# Nanobody mutants against a Dyella type 1 fimbrial protein

Target, a type 1 fimbrial protein from Dyella: MGTHMNSEMTGPDTFTSATGFSISLNDCPAGMDSIQYQIDPVTSVVNSANSVVALDGSSTATGVGIQLLDNKGTAALPLSTPITFHGYNQNVGGNYSIPLKARYYQTGDRVGAGKANTSVTFTMAYD

Starting nanobody, numbered sequentially along the chain: QVQLVESGGGSVQAGGSLRLSCAASGSISSFNMVGWYRQAPGKQRELVAAIFALGGTNYADFVKGRFTISRDNAKNTVYLQMNSLKPEDTAVYYCKAISSRVPIGGDIPDYWGQGTQVTVSS

This is the structural model for those sequences.
Amino acid sequence: MGTHMNSEMTGPDTFTSATGFSISLNDCPAGMDSIQYQIDPVTSVVNSANSVVALDGSSTATGVGIQLLDNKGTAALPLSTPITFHGYNQNVGGNYSIPLKARYYQTGDRVGAGKANTSVTFTMAYD
Amino acid sequence: QVQLVESGGGSVQAGGSLRLSCAASGSISSFNMVGWYRQAPGKQRELVAAIFALGGTNYADFVKGRFTISRDNAKNTVYLQMNSLKPEDTAVYYCKAISSRVPIGGDIPDYWGQGTQVTVSS
């Protein structure tokens, strides 16, 4: 995600346009009933209902967090809980991509512009 | 910054065994996947075996039970035990790891080792 801050965030609980990203699943085995994944924040959760996480320690922006979203950009991505990946073909396994979206989310009364980055822990589980 | 160092390659006669090691500079529990790939001259790099963070393994069809991937978290090392080696197993073997840490807006980091040569003579 690039810096995309000032014209779209007009007060607390406002946000920028969502930007797509994806998580690659490589060389998955065939024959599992399902693949699940879990996203855990590395930083604190600023707004749990909306899946907004704090920026990392390298960031200089203020009053803003990063909201994690599903691939349509309409629902908050559940954190710290398993999510079923529906694109898995158990007959062949192989390579997949989990499409997701994220956006800057205003958490304070004012946004201070700057570098705004975070990361998450991604964990796979097989059933 | 993660570094992967392969070792254990060499020359063996057909039917022989080798054990490859992939030592990581960080904790291997911080990777979603560690895999062994191979590349013979003029061929594309292909998966041999992969082991995943929460368990589970994936083996290429040509392995047919001859190779076993395993890990030792205490030594931050993933192994490939290669038995019943055939001349067609001759290749450079590479270790690959995929991080569990995903920077938002960036690419998932993956890491490759330098490769270790395996030569199987008939």

All structures and binding changes here are computed predictions rather than measurements.

## CDR2 and the CDR3 backbone pairing

The first mutant changes the binder's leucine 54 to isoleucine, glycine 55 to lysine, threonine 57 to valine and arginine 101 to glutamine. Its predicted grip is no tighter or looser than before. Ile54 still lies against target Thr123, Met124 and Ala125, Gln101 keeps arginine's contacts with target Val42 and Ser119, and positions 55 and 57 only graze the surface. The starting design remains the incumbent.

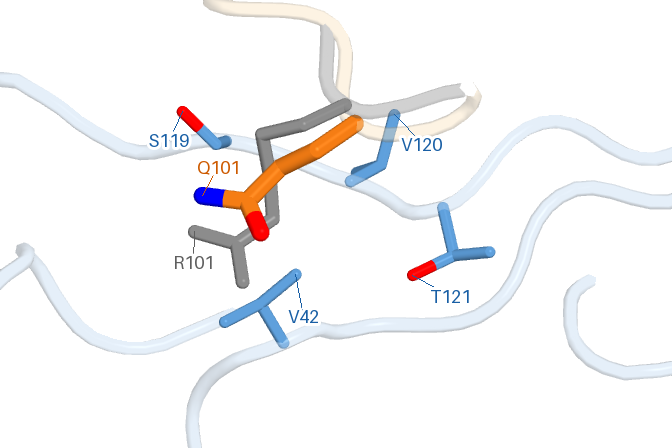
Arginine 101 to glutamine, with the old side chain gray, the new one orange, and target residues including Val42 and Ser119 blue. These views use one predicted model apiece and draw its polar contacts as dashes; the description keeps to bonds found in a majority of the models.

Next come lysine 96 to asparagine, valine 102 to leucine, isoleucine 104 to glutamate and glycine 105 to arginine. Once these are made, the nanobody is predicted to bind far more loosely. The incumbent's Val102 and Ile104 pair backbone to backbone with target Val120 and Thr118, and Ile104 nestles among target Phe21, Leu68 and Val120. A charge probably suits that greasy patch poorly, but the mutant cannot be placed reliably and no mutation is isolated.

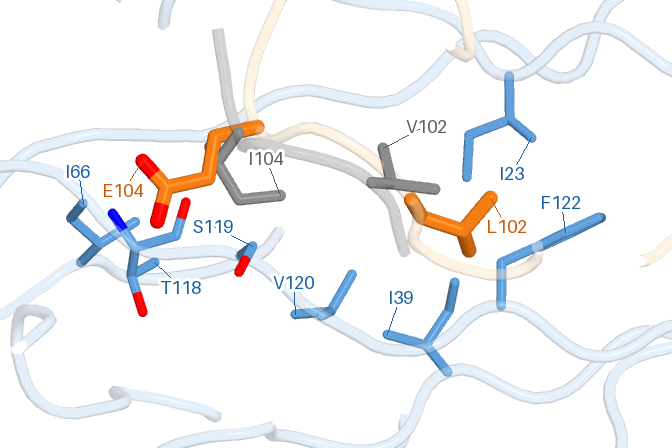
Isoleucine 104 to glutamate and valine 102 to leucine, overlaid on the incumbent's pose near target Thr118, Val120 and Phe122.

Should lysine 96 to tyrosine, proline 103 to tyrosine, isoleucine 104 to glutamine and isoleucine 108 to phenylalanine be adopted, the target is expected to be held far more weakly. No dependable binding arrangement emerges. The binder's Lys96 and Pro103 make only glancing contact, whereas Ile104 occupies the hydrophobic patch and Ile108 rests on target Ile23. The isoleucine replacements are therefore the likelier causes.

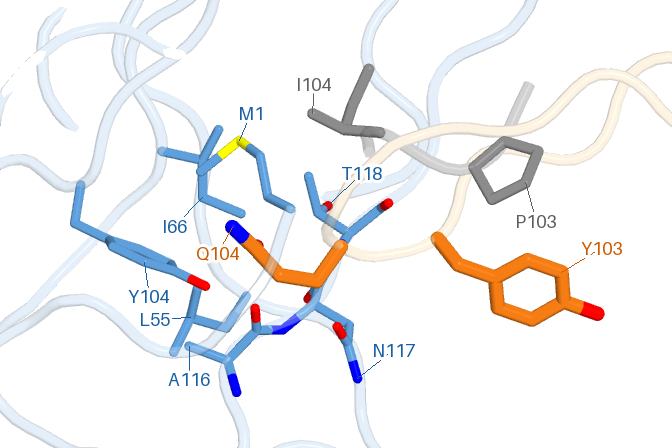
Isoleucine 104 to glutamine and proline 103 to tyrosine, overlaid on the incumbent's pose near target Ile66, Asn117 and Thr118.

Binding is evaluated for valine 102 to methionine, which neither helps nor hurts in the prediction. The backbone hydrogen bond to target Val120 persists, while the side chain trades target Phe122 for Phe21 and Ile23. One set of nonpolar contacts apparently substitutes for another, and valine stays.

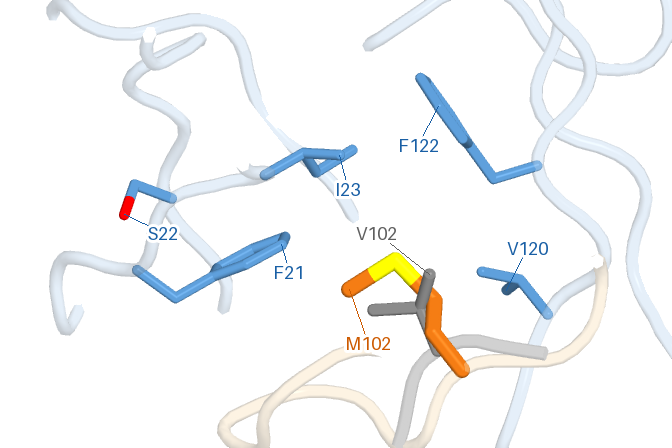
Valine 102 to methionine among target Phe21, Ile23, Val120 and Phe122.

After isoleucine 98 to valine, isoleucine 104 to tyrosine, glycine 105 to tryptophan and glycine 106 to tryptophan, modelled binding deteriorates sharply. In the incumbent, Ile98 touches target Asn26 and neither glycine makes a lasting contact. Bulky rings could crowd the patch around binder position 104 or disturb a turn that relies on glycine's flexibility, but the mutant's placement is too uncertain to tell.

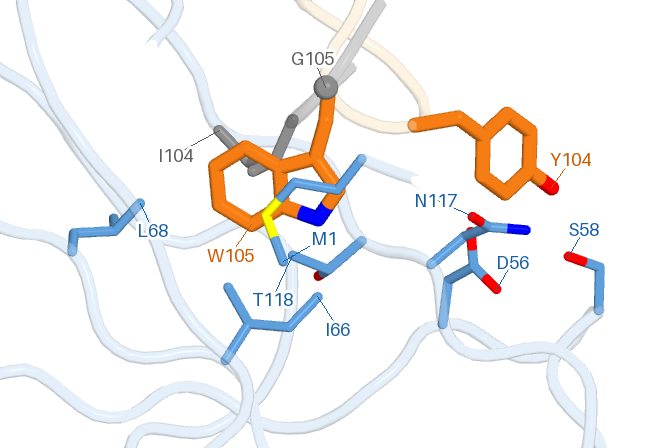
Isoleucine 104 to tyrosine and glycine 105 to tryptophan, overlaid on the incumbent's pose near target Ile66, Leu68 and Thr118.

## Around target Phe122 and the Ile23 to Pro29 stretch

The mutant combining asparagine 32 to leucine, leucine 54 to glycine, asparagine 58 to leucine and serine 100 to glycine loses much of its predicted affinity. The binder's Asn32 and Asn58 hydrogen-bond to the backbone of target Phe122 and Asp27, respectively, which leucine side chains cannot do. The glycines remove Leu54's packing surface and may loosen Ser100's backbone pairing with target Phe122. Without a trustworthy complex, any of these could be responsible.

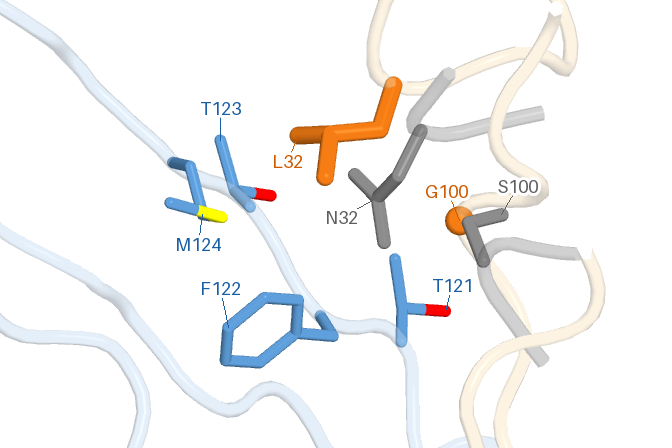
Asparagine 32 to leucine and serine 100 to glycine beside target Thr121 through Met124.

With lysine 96 to tyrosine alone, the computed grip is about the same as before. Either side chain merely brushes target Asn26. This suggests that the earlier loss involving Tyr96 depended on the accompanying mutations. The starting design is still the incumbent.

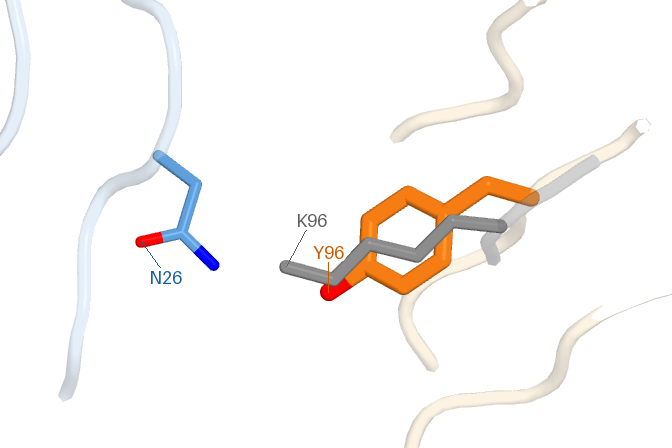
Lysine 96 to tyrosine beside target Asn26.

Once isoleucine 108 to leucine is introduced, the nanobody is predicted to bind more tightly. Leu108 keeps the contact with target Ile23 and also reaches Phe122. Nearby, binder Val102 settles against target Val120, and binder Asp107 gains contact with target Ile23 and a hydrogen bond to the backbone of Ser24. Moving the side chain's branch point seems to reseat this part of the loop. The mutant becomes the incumbent.

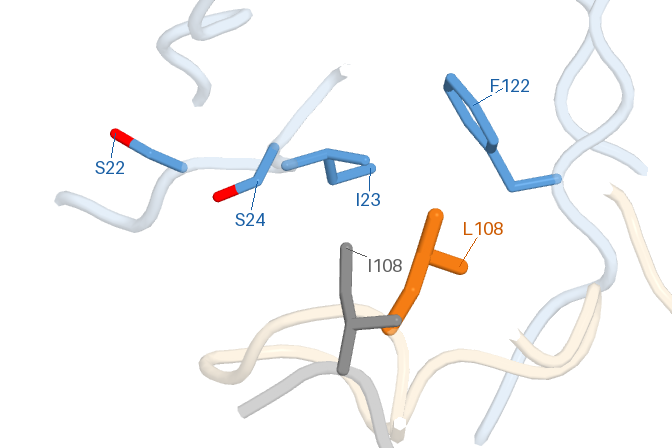
Isoleucine 108 to leucine near target Ile23, Ser24 and Phe122.

Should serine 100 to arginine be adopted, the target is expected to be held about equally tightly. The backbone bond to target Phe122 remains, and arginine adds contact with target Thr121 and a hydrogen bond to Thr123. The cost of ordering a long, charged side chain may offset these additions. Serine stays.

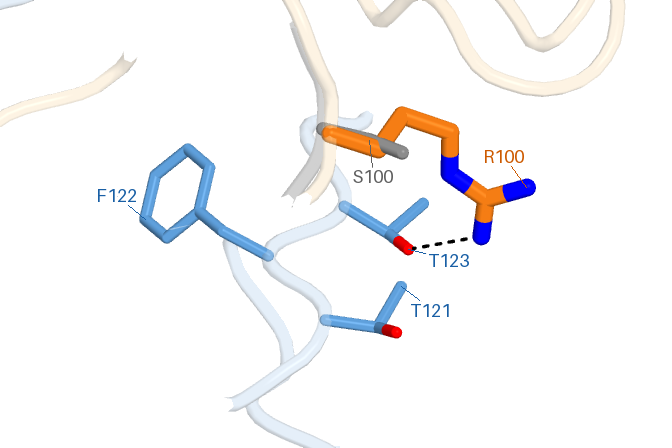
Serine 100 to arginine beside target Thr121, Phe122 and Thr123.

Binding is evaluated for asparagine 58 to phenylalanine, isoleucine 104 to phenylalanine, glycine 105 to methionine and aspartate 107 to methionine, which together hurt it severely in the prediction. The mutant has no reliable docking position. It lacks the polar groups through which binder Asn58 and Asp107 bond to target Asp27 and Ser24. Its Phe104 may also fit poorly where isoleucine meets target Phe21, Ile66 and Leu68, though these effects cannot be separated.

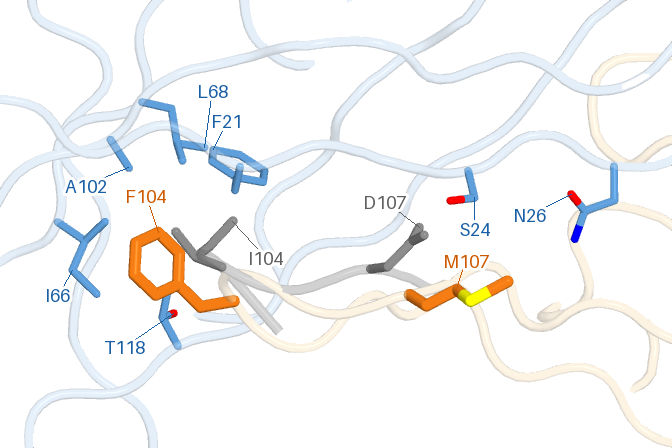
Isoleucine 104 to phenylalanine and aspartate 107 to methionine near target Phe21, Ser24, Ile66 and Leu68.

After serine 100 to threonine, modelled binding remains comparable. Threonine preserves the backbone bond to target Phe122 and adds contact with Thr123. As with arginine, extra side-chain contact brings no clear benefit, so the Leu108 design remains the incumbent.

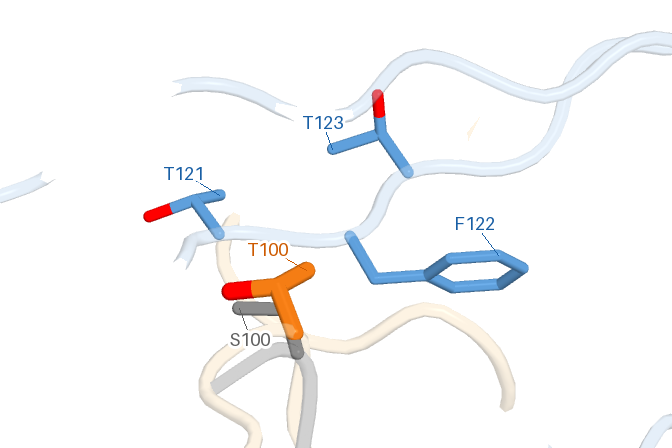
Serine 100 to threonine beside target Thr121, Phe122 and Thr123.

## CDR2 near target Tyr126, and the flanks of CDR3

The glycine 56 to proline mutant gains predicted affinity. Glycine makes no consistent contact, whereas the proline ring leans against target Tyr126. Proline often sits well against aromatic rings, and its restricted backbone may also steady CDR2. Pro56 joins Leu108 in the incumbent.

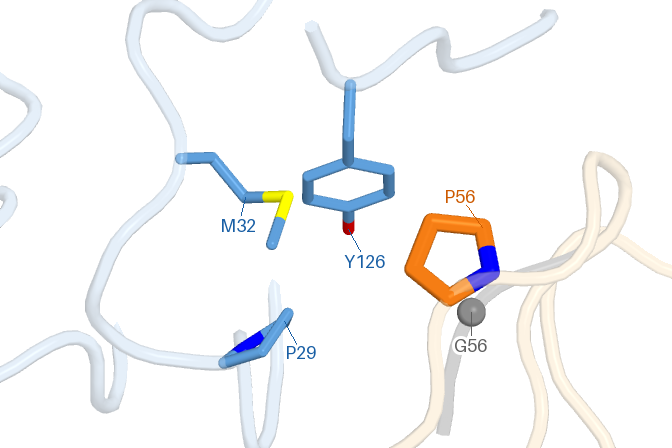
Glycine 56 to proline near target Pro29, Met32 and Tyr126.

The next mutant combines alanine 53 to leucine, serine 100 to arginine, glycine 106 to serine and leucine 108 to isoleucine. Its predicted grip is tighter than before. Arg100 again adds contact with target Thr121 and a hydrogen bond to Thr123. Binder position 53 still has no stable contact, 106 still skims target Phe21 and Ser22, and the restored Ile108 keeps target Ile23 and Phe122, so reaching both does not require leucine.

Elsewhere, binder Leu54, Pro56 and Val102 gain contact with target Thr123, Pro29 and Phe122, respectively, while binder Val102 and Ile104 lose their packing against target Val120 and Ile66. Arginine alone was neutral earlier, and no single mutation can take the credit. All four are carried forward.

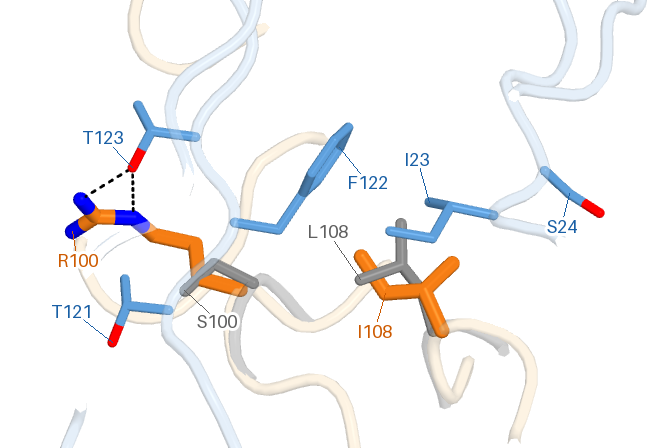
Serine 100 to arginine and leucine 108 to isoleucine near target Ile23, Thr121, Phe122 and Thr123.

## CDR3 side chains on the target strands

Once valine 102 to glutamate is introduced, the nanobody is predicted to bind far more loosely, with no credible placement on the target. Valine lies against target Ile23 and Phe122 while its backbone bonds to Val120. Since methionine was tolerated earlier, the likely problem is burying a carboxylate among nonpolar groups, more than side-chain length.

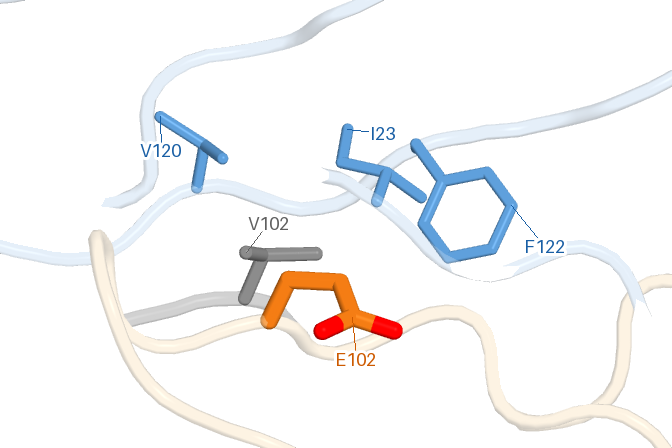
Valine 102 to glutamate near target Ile23, Val120 and Phe122.

Should aspartate 107 to valine be adopted, the target is expected to be held more weakly. Aspartate rests against target Ile23 and Ser24 and hydrogen-bonds to the serine's backbone and side chain. Valine maintains none of this. Binder Ile108 also loses target Phe122, although binder Ile98 gains contact with target Asn26. The aspartate probably fastens this side of the loop, and it stays.

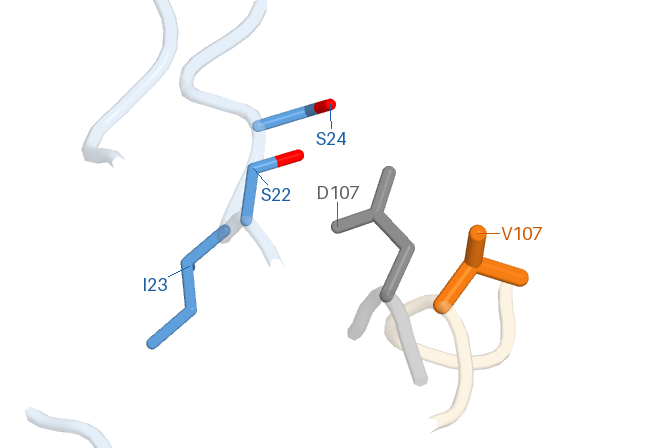
Aspartate 107 to valine beside target Ser22, Ile23 and Ser24.

Binding is evaluated for arginine 100 to tyrosine, which is predicted to hurt it greatly. Tyrosine keeps the contact with target Thr121 and the backbone bond to Phe122 but loses the hydrogen bond to Thr123. That hardly explains the drop, because serine and threonine also lack this bond and fared about as well as arginine. Binder Asn32 and Leu54 lose packing against target Met124 and Thr123, so the rigid ring may unsettle the neighbouring loops.

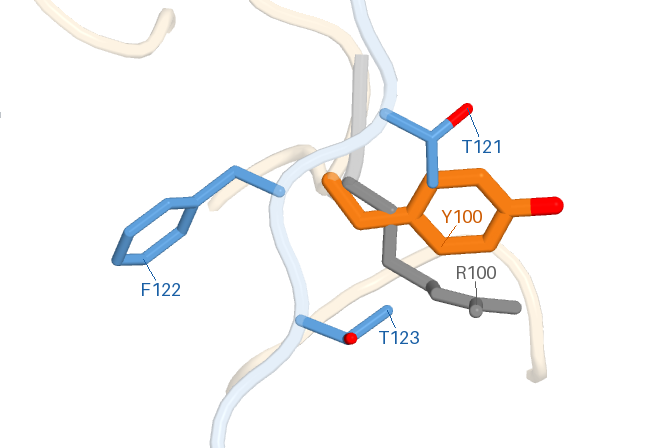
Arginine 100 to tyrosine beside target Thr121, Phe122 and Thr123.

After isoleucine 104 to aspartate, modelled binding deteriorates sharply, and the complex has no well-defined arrangement. Isoleucine sits among target Phe21, Leu68, Thr118 and Val120, where aspartate would probably shed water without finding a compensating charge. This mutant isolates position 104, making it a plausible contributor to the earlier losses involving glutamate, glutamine, tyrosine and phenylalanine there.

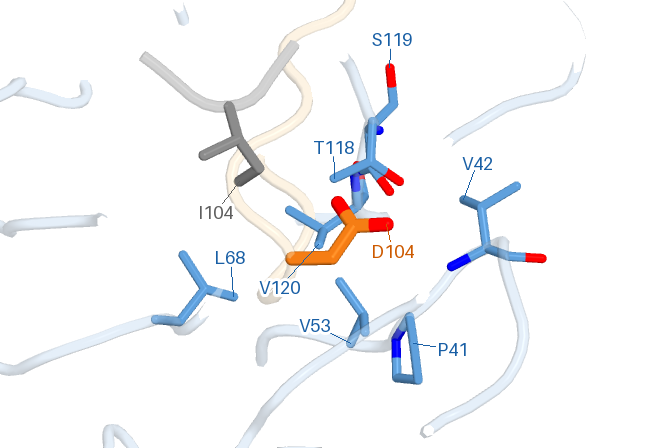
Isoleucine 104 to aspartate, overlaid on the incumbent's pose near target Leu68, Thr118 and Val120.

## The whole interface

The best design carries alanine 53 to leucine, glycine 56 to proline, serine 100 to arginine and glycine 106 to serine, with position 108 back at isoleucine. Its predicted binding is far better than the starting design's, and its interface is modelled with confidence.

Final nanobody: QVQLVESGGGSVQAGGSLRLSCAASGSISSFNMVGWYRQAPGKQRELVAAIFLLGPTNYADFVKGRFTISRDNAKNTVYLQMNSLKPEDTAVYYCKAISRRVPIGSDIPDYWGQGTQVTVSS

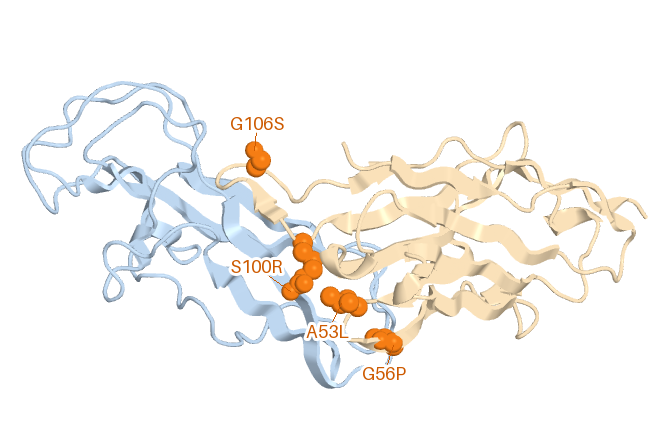
The final complex, with the target pale blue, the binder pale orange and side chains that differ from the start as orange spheres.

The predictions favor a CDR3 whose backbone at positions 100, 102 and 104 pairs with target Phe122, Val120 and Thr118. Aliphatic side chains suit the adjoining hydrophobic surface: isoleucine at binder position 104, valine or methionine at 102, and isoleucine or leucine at 108. Binder Asp107 supplies hydrogen bonds to target Ser24, while position 100 accepts serine, threonine or arginine.

In CDR2, they favor proline at 56 against target Pro29, Met32 and Tyr126, supported by the binder's nonpolar Phe52 and Leu54. The best design also keeps hydrogen bonds from its Asn32 and Asn58 to the target backbone and from framework Tyr37 to target Asp27, though none of these supporting residues is tested alone.

The predictions argue against negative charge at binder positions 102 and 104, tyrosine at 100 and valine at 107. Aromatic rings at 104 also look unfavorable, although that evidence comes only from combined mutations.